Engineer: The target is a bacterial cyclic nucleotide-binding domain-containing protein: MNHNSKATDDNYPGRAQKPQQVQGKALSIMNEQYAEIIKEFPLFRGFTLHGAKLLLECGEVKEYSPGEVVLNEGDSPTFVLLVLTGEMQVFIERQGRDLVLTDASPGTILGELAVLCGMPRSASVRALEGSAVLQWSATDFRDLLLRDVFLSERIFRESLRTLIEKERSLIDSLSRAQAGRNPGG

The starting nanobody, numbered sequentially along its chain, is: EVQLVESGGGLVQPGGSLRLSCAASGFNLGIHVIAWFRQAPGKEREGVSGILVIIGTTYYADSVKGRFTISSDNAKNTVYLQMNSLRPEDTAVYYCARGATLSLRPFPAGNFDYWGKGTLVTVSS

Analyst: All structures and binding effects discussed here are predicted by computation, not measured in a laboratory.

Engineer: What does I54Y, in the binder's CDR2, do?

Analyst: It is expected to reduce affinity sharply. Binder Ile54 rests against Gln33 and Tyr34 on a target helix, and with tyrosine there, no reliable binding pose emerges. The ring may be too bulky for that spot. The starting design remains the incumbent, the best so far.

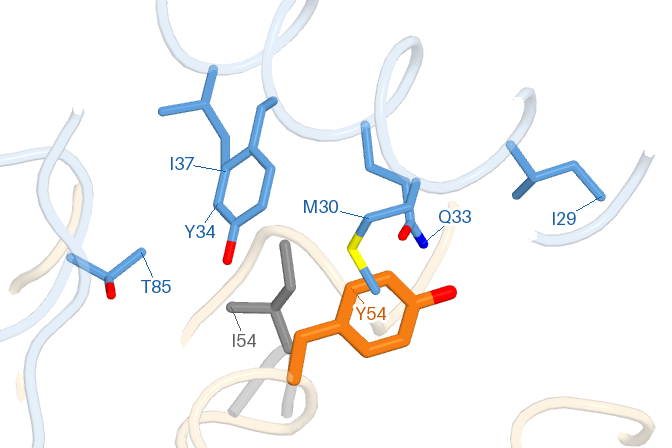
I54Y is overlaid near target Gln33, Tyr34 and Ile37, with the old side chain gray, the new one orange and target residues blue. Each close-up shows one of several predicted models, with close polar atoms joined by dashes; the text follows the consensus of the predictions, so the two can differ.

Engineer: And T57N, in the same loop?

Analyst: That mutation is expected to enhance affinity. Binder Thr57 only grazes target Gly130, whereas asparagine hydrogen-bonds to its backbone, plausibly because the amide reaches farther than threonine's hydroxyl. Nearby, binder Ile54 gains contact with target Ile37, and binder Ile55 loses target Ser131. This mutant becomes the incumbent.

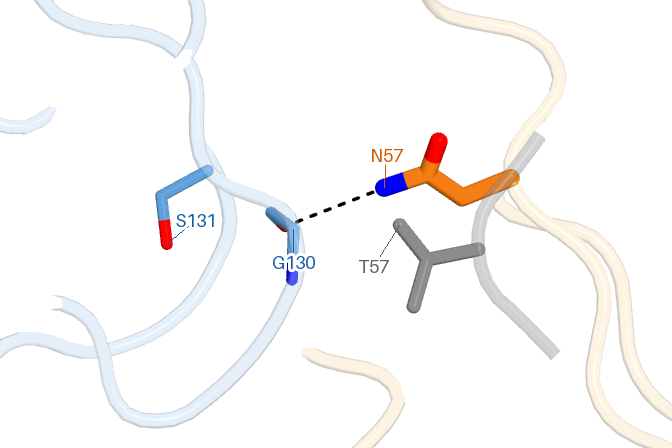
T57N is shown beside target Gly130 and Ser131.

Engineer: How about G30S/V53P/A100K, one mutation in each CDR?

Analyst: Enhanced affinity is expected, so all three carry forward. Binder Gly30 hardly reaches target Gln33, but serine supplies a hydroxyl and forms a hydrogen bond with it. Binder Asn57 also settles against target Gly130. Binder positions 53 and 100 have no lasting target contact before or after. The new bond is a likely contributor, though the mutations cannot be credited separately.

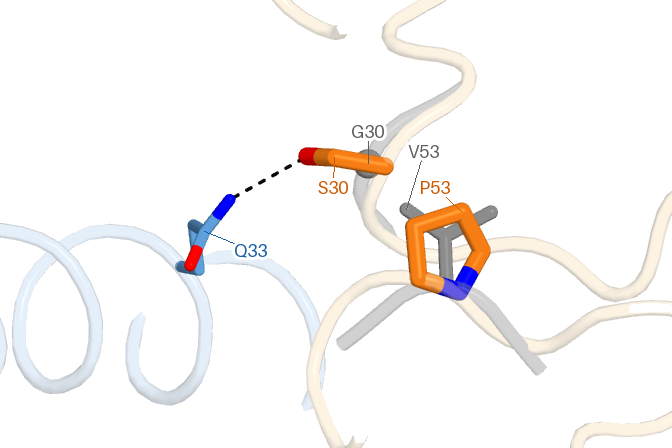
G30S/V53P is shown as an overlay with target Gln33.

Engineer: What happens with L102E in CDR3?

Analyst: This is expected to reduce affinity greatly. Binder Leu102 lies against target Ile37, Thr85 and Pro106, and shares a backbone hydrogen bond with target Gly86. Glutamate keeps those partners, but the pose shifts. The patch is largely nonpolar, so a carboxylate probably gives up its surrounding water for little return. Leucine stays.

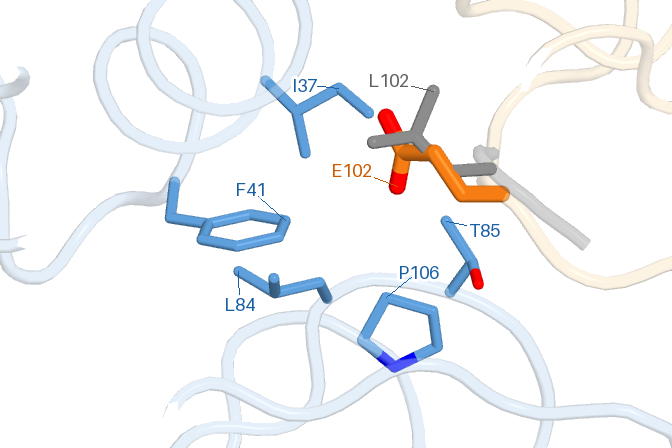
L102E appears among target Ile37, Phe41, Thr85 and Pro106.

Engineer: What about I54V?

Analyst: It is expected to reduce affinity, and the incumbent stands. Valine retains isoleucine's contacts with target Gln33 and Tyr34 and also touches Ile37, so the contacts alone do not explain the decline. With one carbon fewer, it may fill the space less snugly.

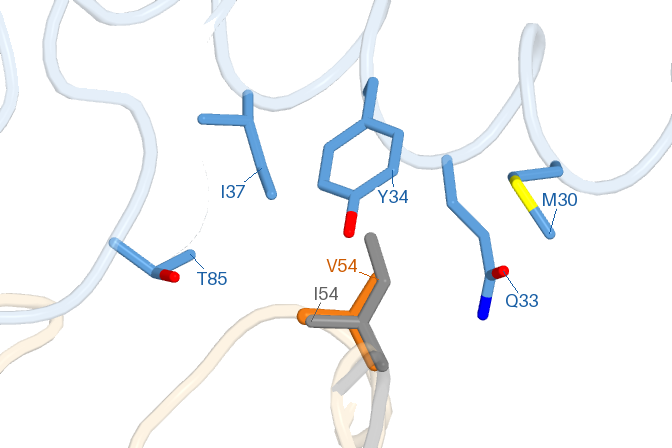
I54V is drawn with target Gln33, Tyr34 and Ile37.

Engineer: How does I54F/I55G/R105Q fare?

Analyst: A large reduction in affinity is expected, and the mutant is set aside. It cannot be placed on the target with confidence. In the incumbent, Ile54 meets target Gln33 and Tyr34, and Ile55 meets target Ser131. Arg105 in CDR3 lies along target Leu128 and Glu129, with its backbone hydrogen-bonded to the latter. Phenylalanine could crowd the helix, glycine removes a packing side chain, and glutamine removes a positive charge beside an acidic residue. Any of these could contribute.

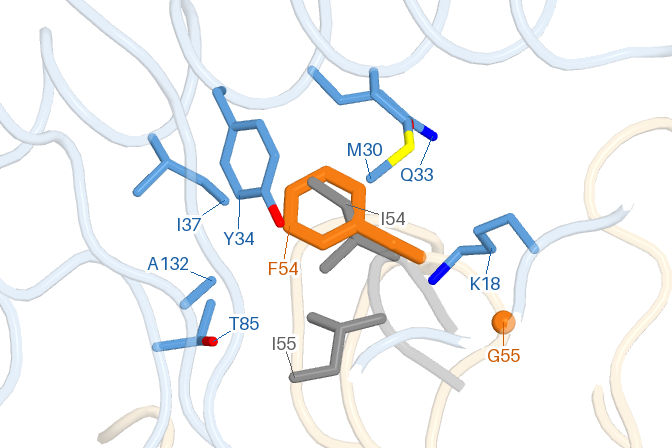
I54F/I55G is overlaid near target Gln33, Tyr34, Ile37 and Ala132.

Engineer: And I31F in CDR1?

Analyst: That is expected to reduce affinity markedly, so isoleucine remains. Binder Ile31 nestles against Gln33, Glu36 and Ile37 on one face of the target helix. The mutant has no dependable pose, which suggests that a broad, rigid ring fits poorly there despite being hydrophobic.

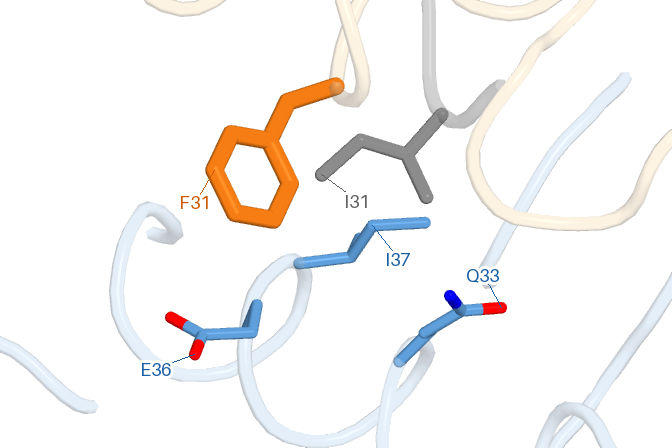
I31F is shown against target Gln33, Glu36 and Ile37.

Engineer: What comes of I54F/S103L/L104I?

Analyst: Affinity is expected to fall steeply, and none of these is kept. Besides Ile54's contact with the target helix, the incumbent has Ser103 in CDR3 touching target Gly86 and hydrogen-bonding to target Glu129, which also bonds to the backbone of binder Leu104. The mutant's placement is uncertain. Leucine lacks serine's hydroxyl, and isoleucine branches closer to the backbone. A ring at binder position 54 is again suspect, but its effect is not isolated.

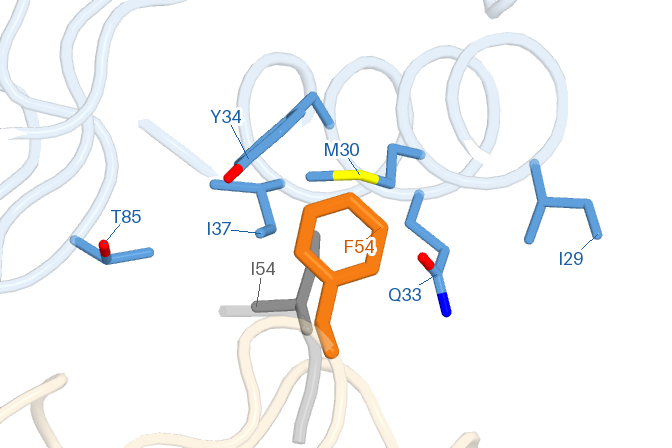
An overlay shows I54F with target Gln33, Tyr34 and Ile37.

Engineer: What about L29F/A109P, in CDR1 and CDR3?

Analyst: The pair is expected to reduce affinity severely and is dropped. Neither original residue holds a stable contact with the target, yet the mutant yields no credible pose. Direct contacts do not explain this, though added bulk or proline's constrained backbone might reshape the loops.

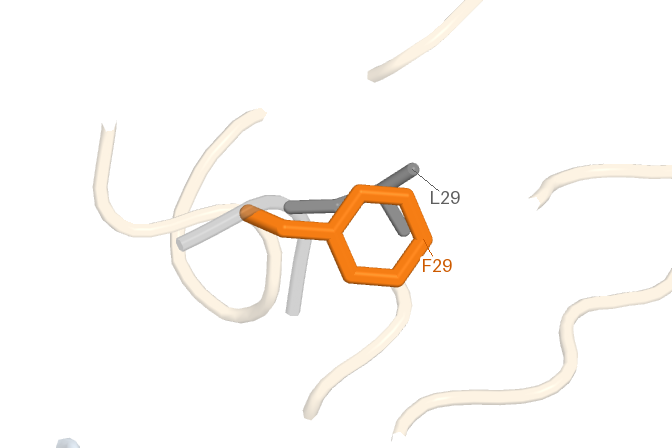
L29F is overlaid with no target residue close enough to draw.

Engineer: And N57T/G110E?

Analyst: Greatly reduced affinity is expected, leaving the incumbent in place. Restoring threonine removes the binder Asn57 amide that bonds to target Gly130, while Gly110 in CDR3 has no persistent target contact. No trustworthy pose emerges. Since the starting design docks with Thr57, the reversion may not be the whole cause; glutamate could also disturb a loop that relies on glycine's flexibility.

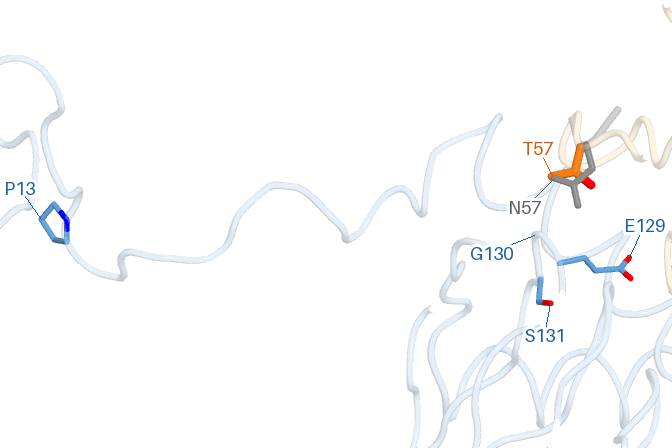
N57T appears with target Pro13, Glu129, Gly130 and Ser131.

Engineer: How does L52W/L102N compare?

Analyst: It is expected to reduce affinity substantially, so both leucines stay. Leu52 in CDR2 touches target Thr85, and binder Leu102 covers target Ile37, Thr85 and Pro106. The mutant lacks a well-defined pose. Tryptophan may overcrowd this shared surface, and asparagine puts a polar amide at a mostly nonpolar patch, but their effects cannot be separated.

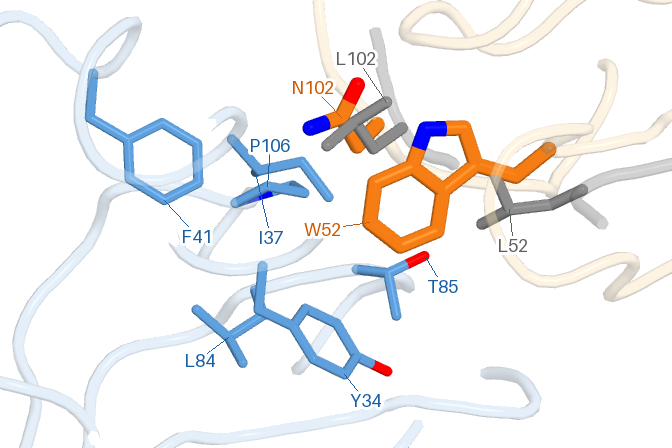
L52W/L102N is drawn near target Ile37, Phe41, Thr85 and Pro106.

Engineer: What does S103P/R105Y do in CDR3?

Analyst: A steep loss of affinity is expected, and the incumbent holds. Binder Ser103 and the backbone of binder Arg105 both hydrogen-bond to target Glu129, whereas the mutant cannot be reliably positioned. Proline has neither a hydroxyl nor a backbone NH to donate, and tyrosine removes a positive charge, so either could upset the fit around that carboxylate.

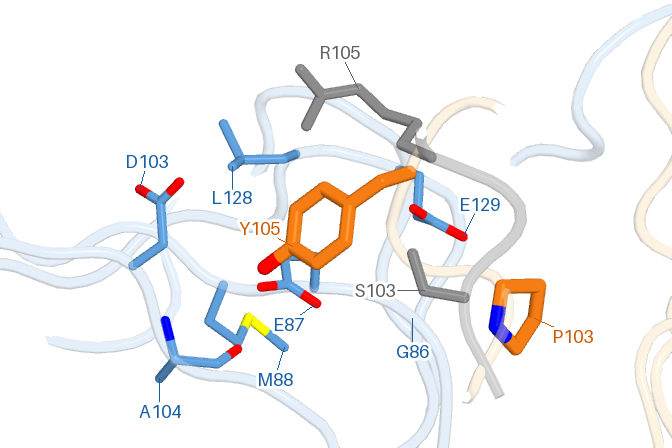
S103P/R105Y is overlaid beside target Gly86, Glu87, Leu128 and Glu129.

Engineer: And I31L?

Analyst: This is expected to reduce affinity sharply, so Ile31 is retained. Its packing against target Gln33, Glu36 and Ile37 gives way to an uncertain pose. Leucine has the same size but branches farther from the backbone. Together with I31F, that suggests this site depends on shape as well as hydrophobicity.

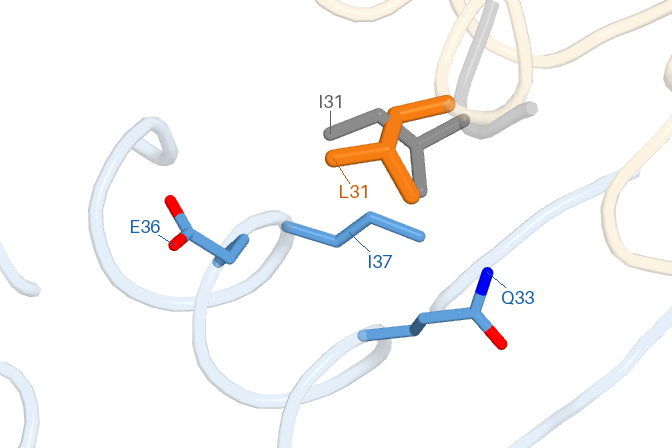
I31L is shown next to target Gln33, Glu36 and Ile37.

Engineer: What about P108R in CDR3?

Analyst: It is expected to enhance affinity and joins the incumbent. Neither proline nor arginine makes sustained contact with the target, so the contacts offer no explanation. A freer backbone or longer-range attraction to acidic target residues is possible, but speculative.

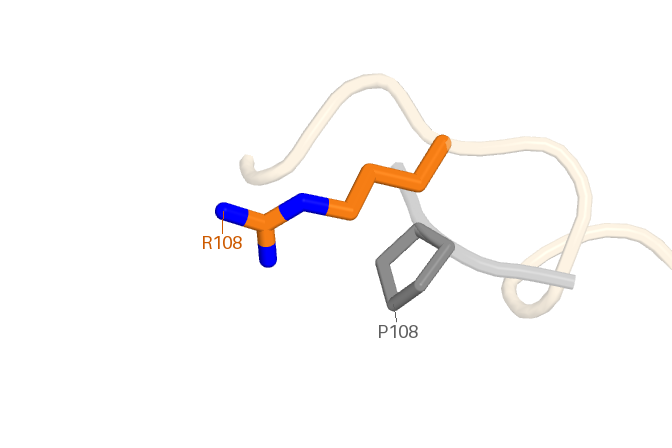
P108R is shown with no target residue near enough to draw.

Engineer: How does T58M/L102F fare?

Analyst: Together they are expected to enhance affinity, and both are kept. In CDR2, Thr58 only brushes the target loop from Asn11 to Gly14, while Met58 forms a backbone-to-backbone hydrogen bond with target Gly14 and leans on Ala16. Binder Phe102 preserves the incumbent leucine's contacts with target Ile37, Phe41, Thr85 and Pro106, keeps the Gly86 backbone bond, and also reaches Glu40. Binder Ser103 gains a hydrogen bond to target Glu87. The ring plausibly fills the nonpolar patch more fully, but either mutation could drive the gain.

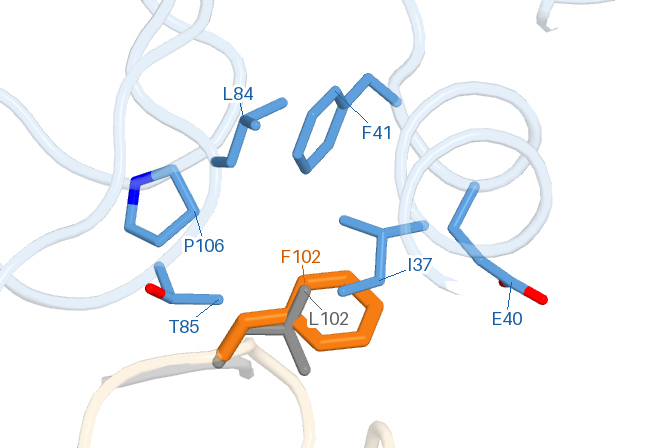
L102F appears among target Ile37, Glu40, Phe41, Thr85 and Pro106.

Engineer: Which design is best overall?

Analyst: The one carrying G30S/V53P/T57N/T58M/A100K/L102F/P108R, which has a confidently predicted interface and much higher expected affinity than the start: EVQLVESGGGLVQPGGSLRLSCAASGFNLSIHVIAWFRQAPGKEREGVSGILPIIGNMYYADSVKGRFTISSDNAKNTVYLQMNSLRPEDTAVYYCARGKTFSLRPFRAGNFDYWGKGTLVTVSS

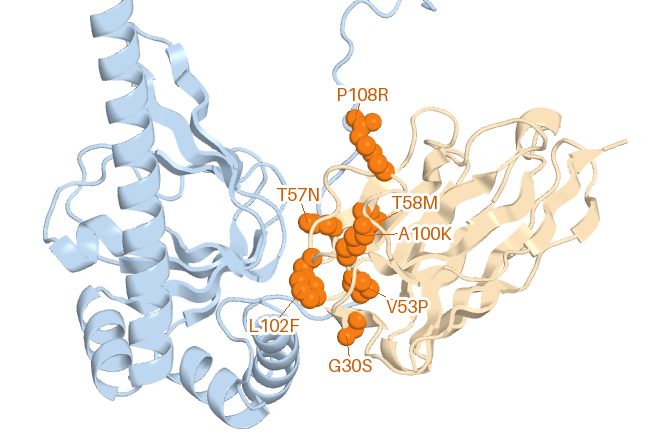
The whole final complex shows the target in pale blue and the binder in pale orange, with side chains that differ from the start as orange spheres.

Engineer: So what does this target want from a binder?

Analyst: The predictions favor closely fitted hydrophobic side chains against the target helix around Gln33 to Ile37. Isoleucine is preferred at binder positions 31 and 54, even over leucine at 31 or valine at 54. Binder position 102 suits a sizeable nonpolar residue, leucine or phenylalanine, on the patch around target Ile37, Phe41 and Pro106, with binder Leu52 alongside on target Thr85.

They also favor hydrogen bonds around that core: binder Ser30 to target Gln33, binder Asn57 to target Glu129 and Gly130, and binder Ser103 to target Glu87 and Glu129. The backbones of binder Leu104 and Arg105 engage that same Glu129. In the final model, binder Met58 and Tyr59, with framework Tyr60, Asp62 and Lys65, also hold the target loop from Asp10 to Ala16, though their individual contributions are untested.

The predictions argue against aromatic rings at binder positions 31 and 54 and a negative charge at 102. More tentatively, since the evidence comes from combined mutations, they disfavor a polar amide at 102, removing hydrogen-bond donors around target Glu129, and assuming that a loop residue is free to change because it makes no target contact.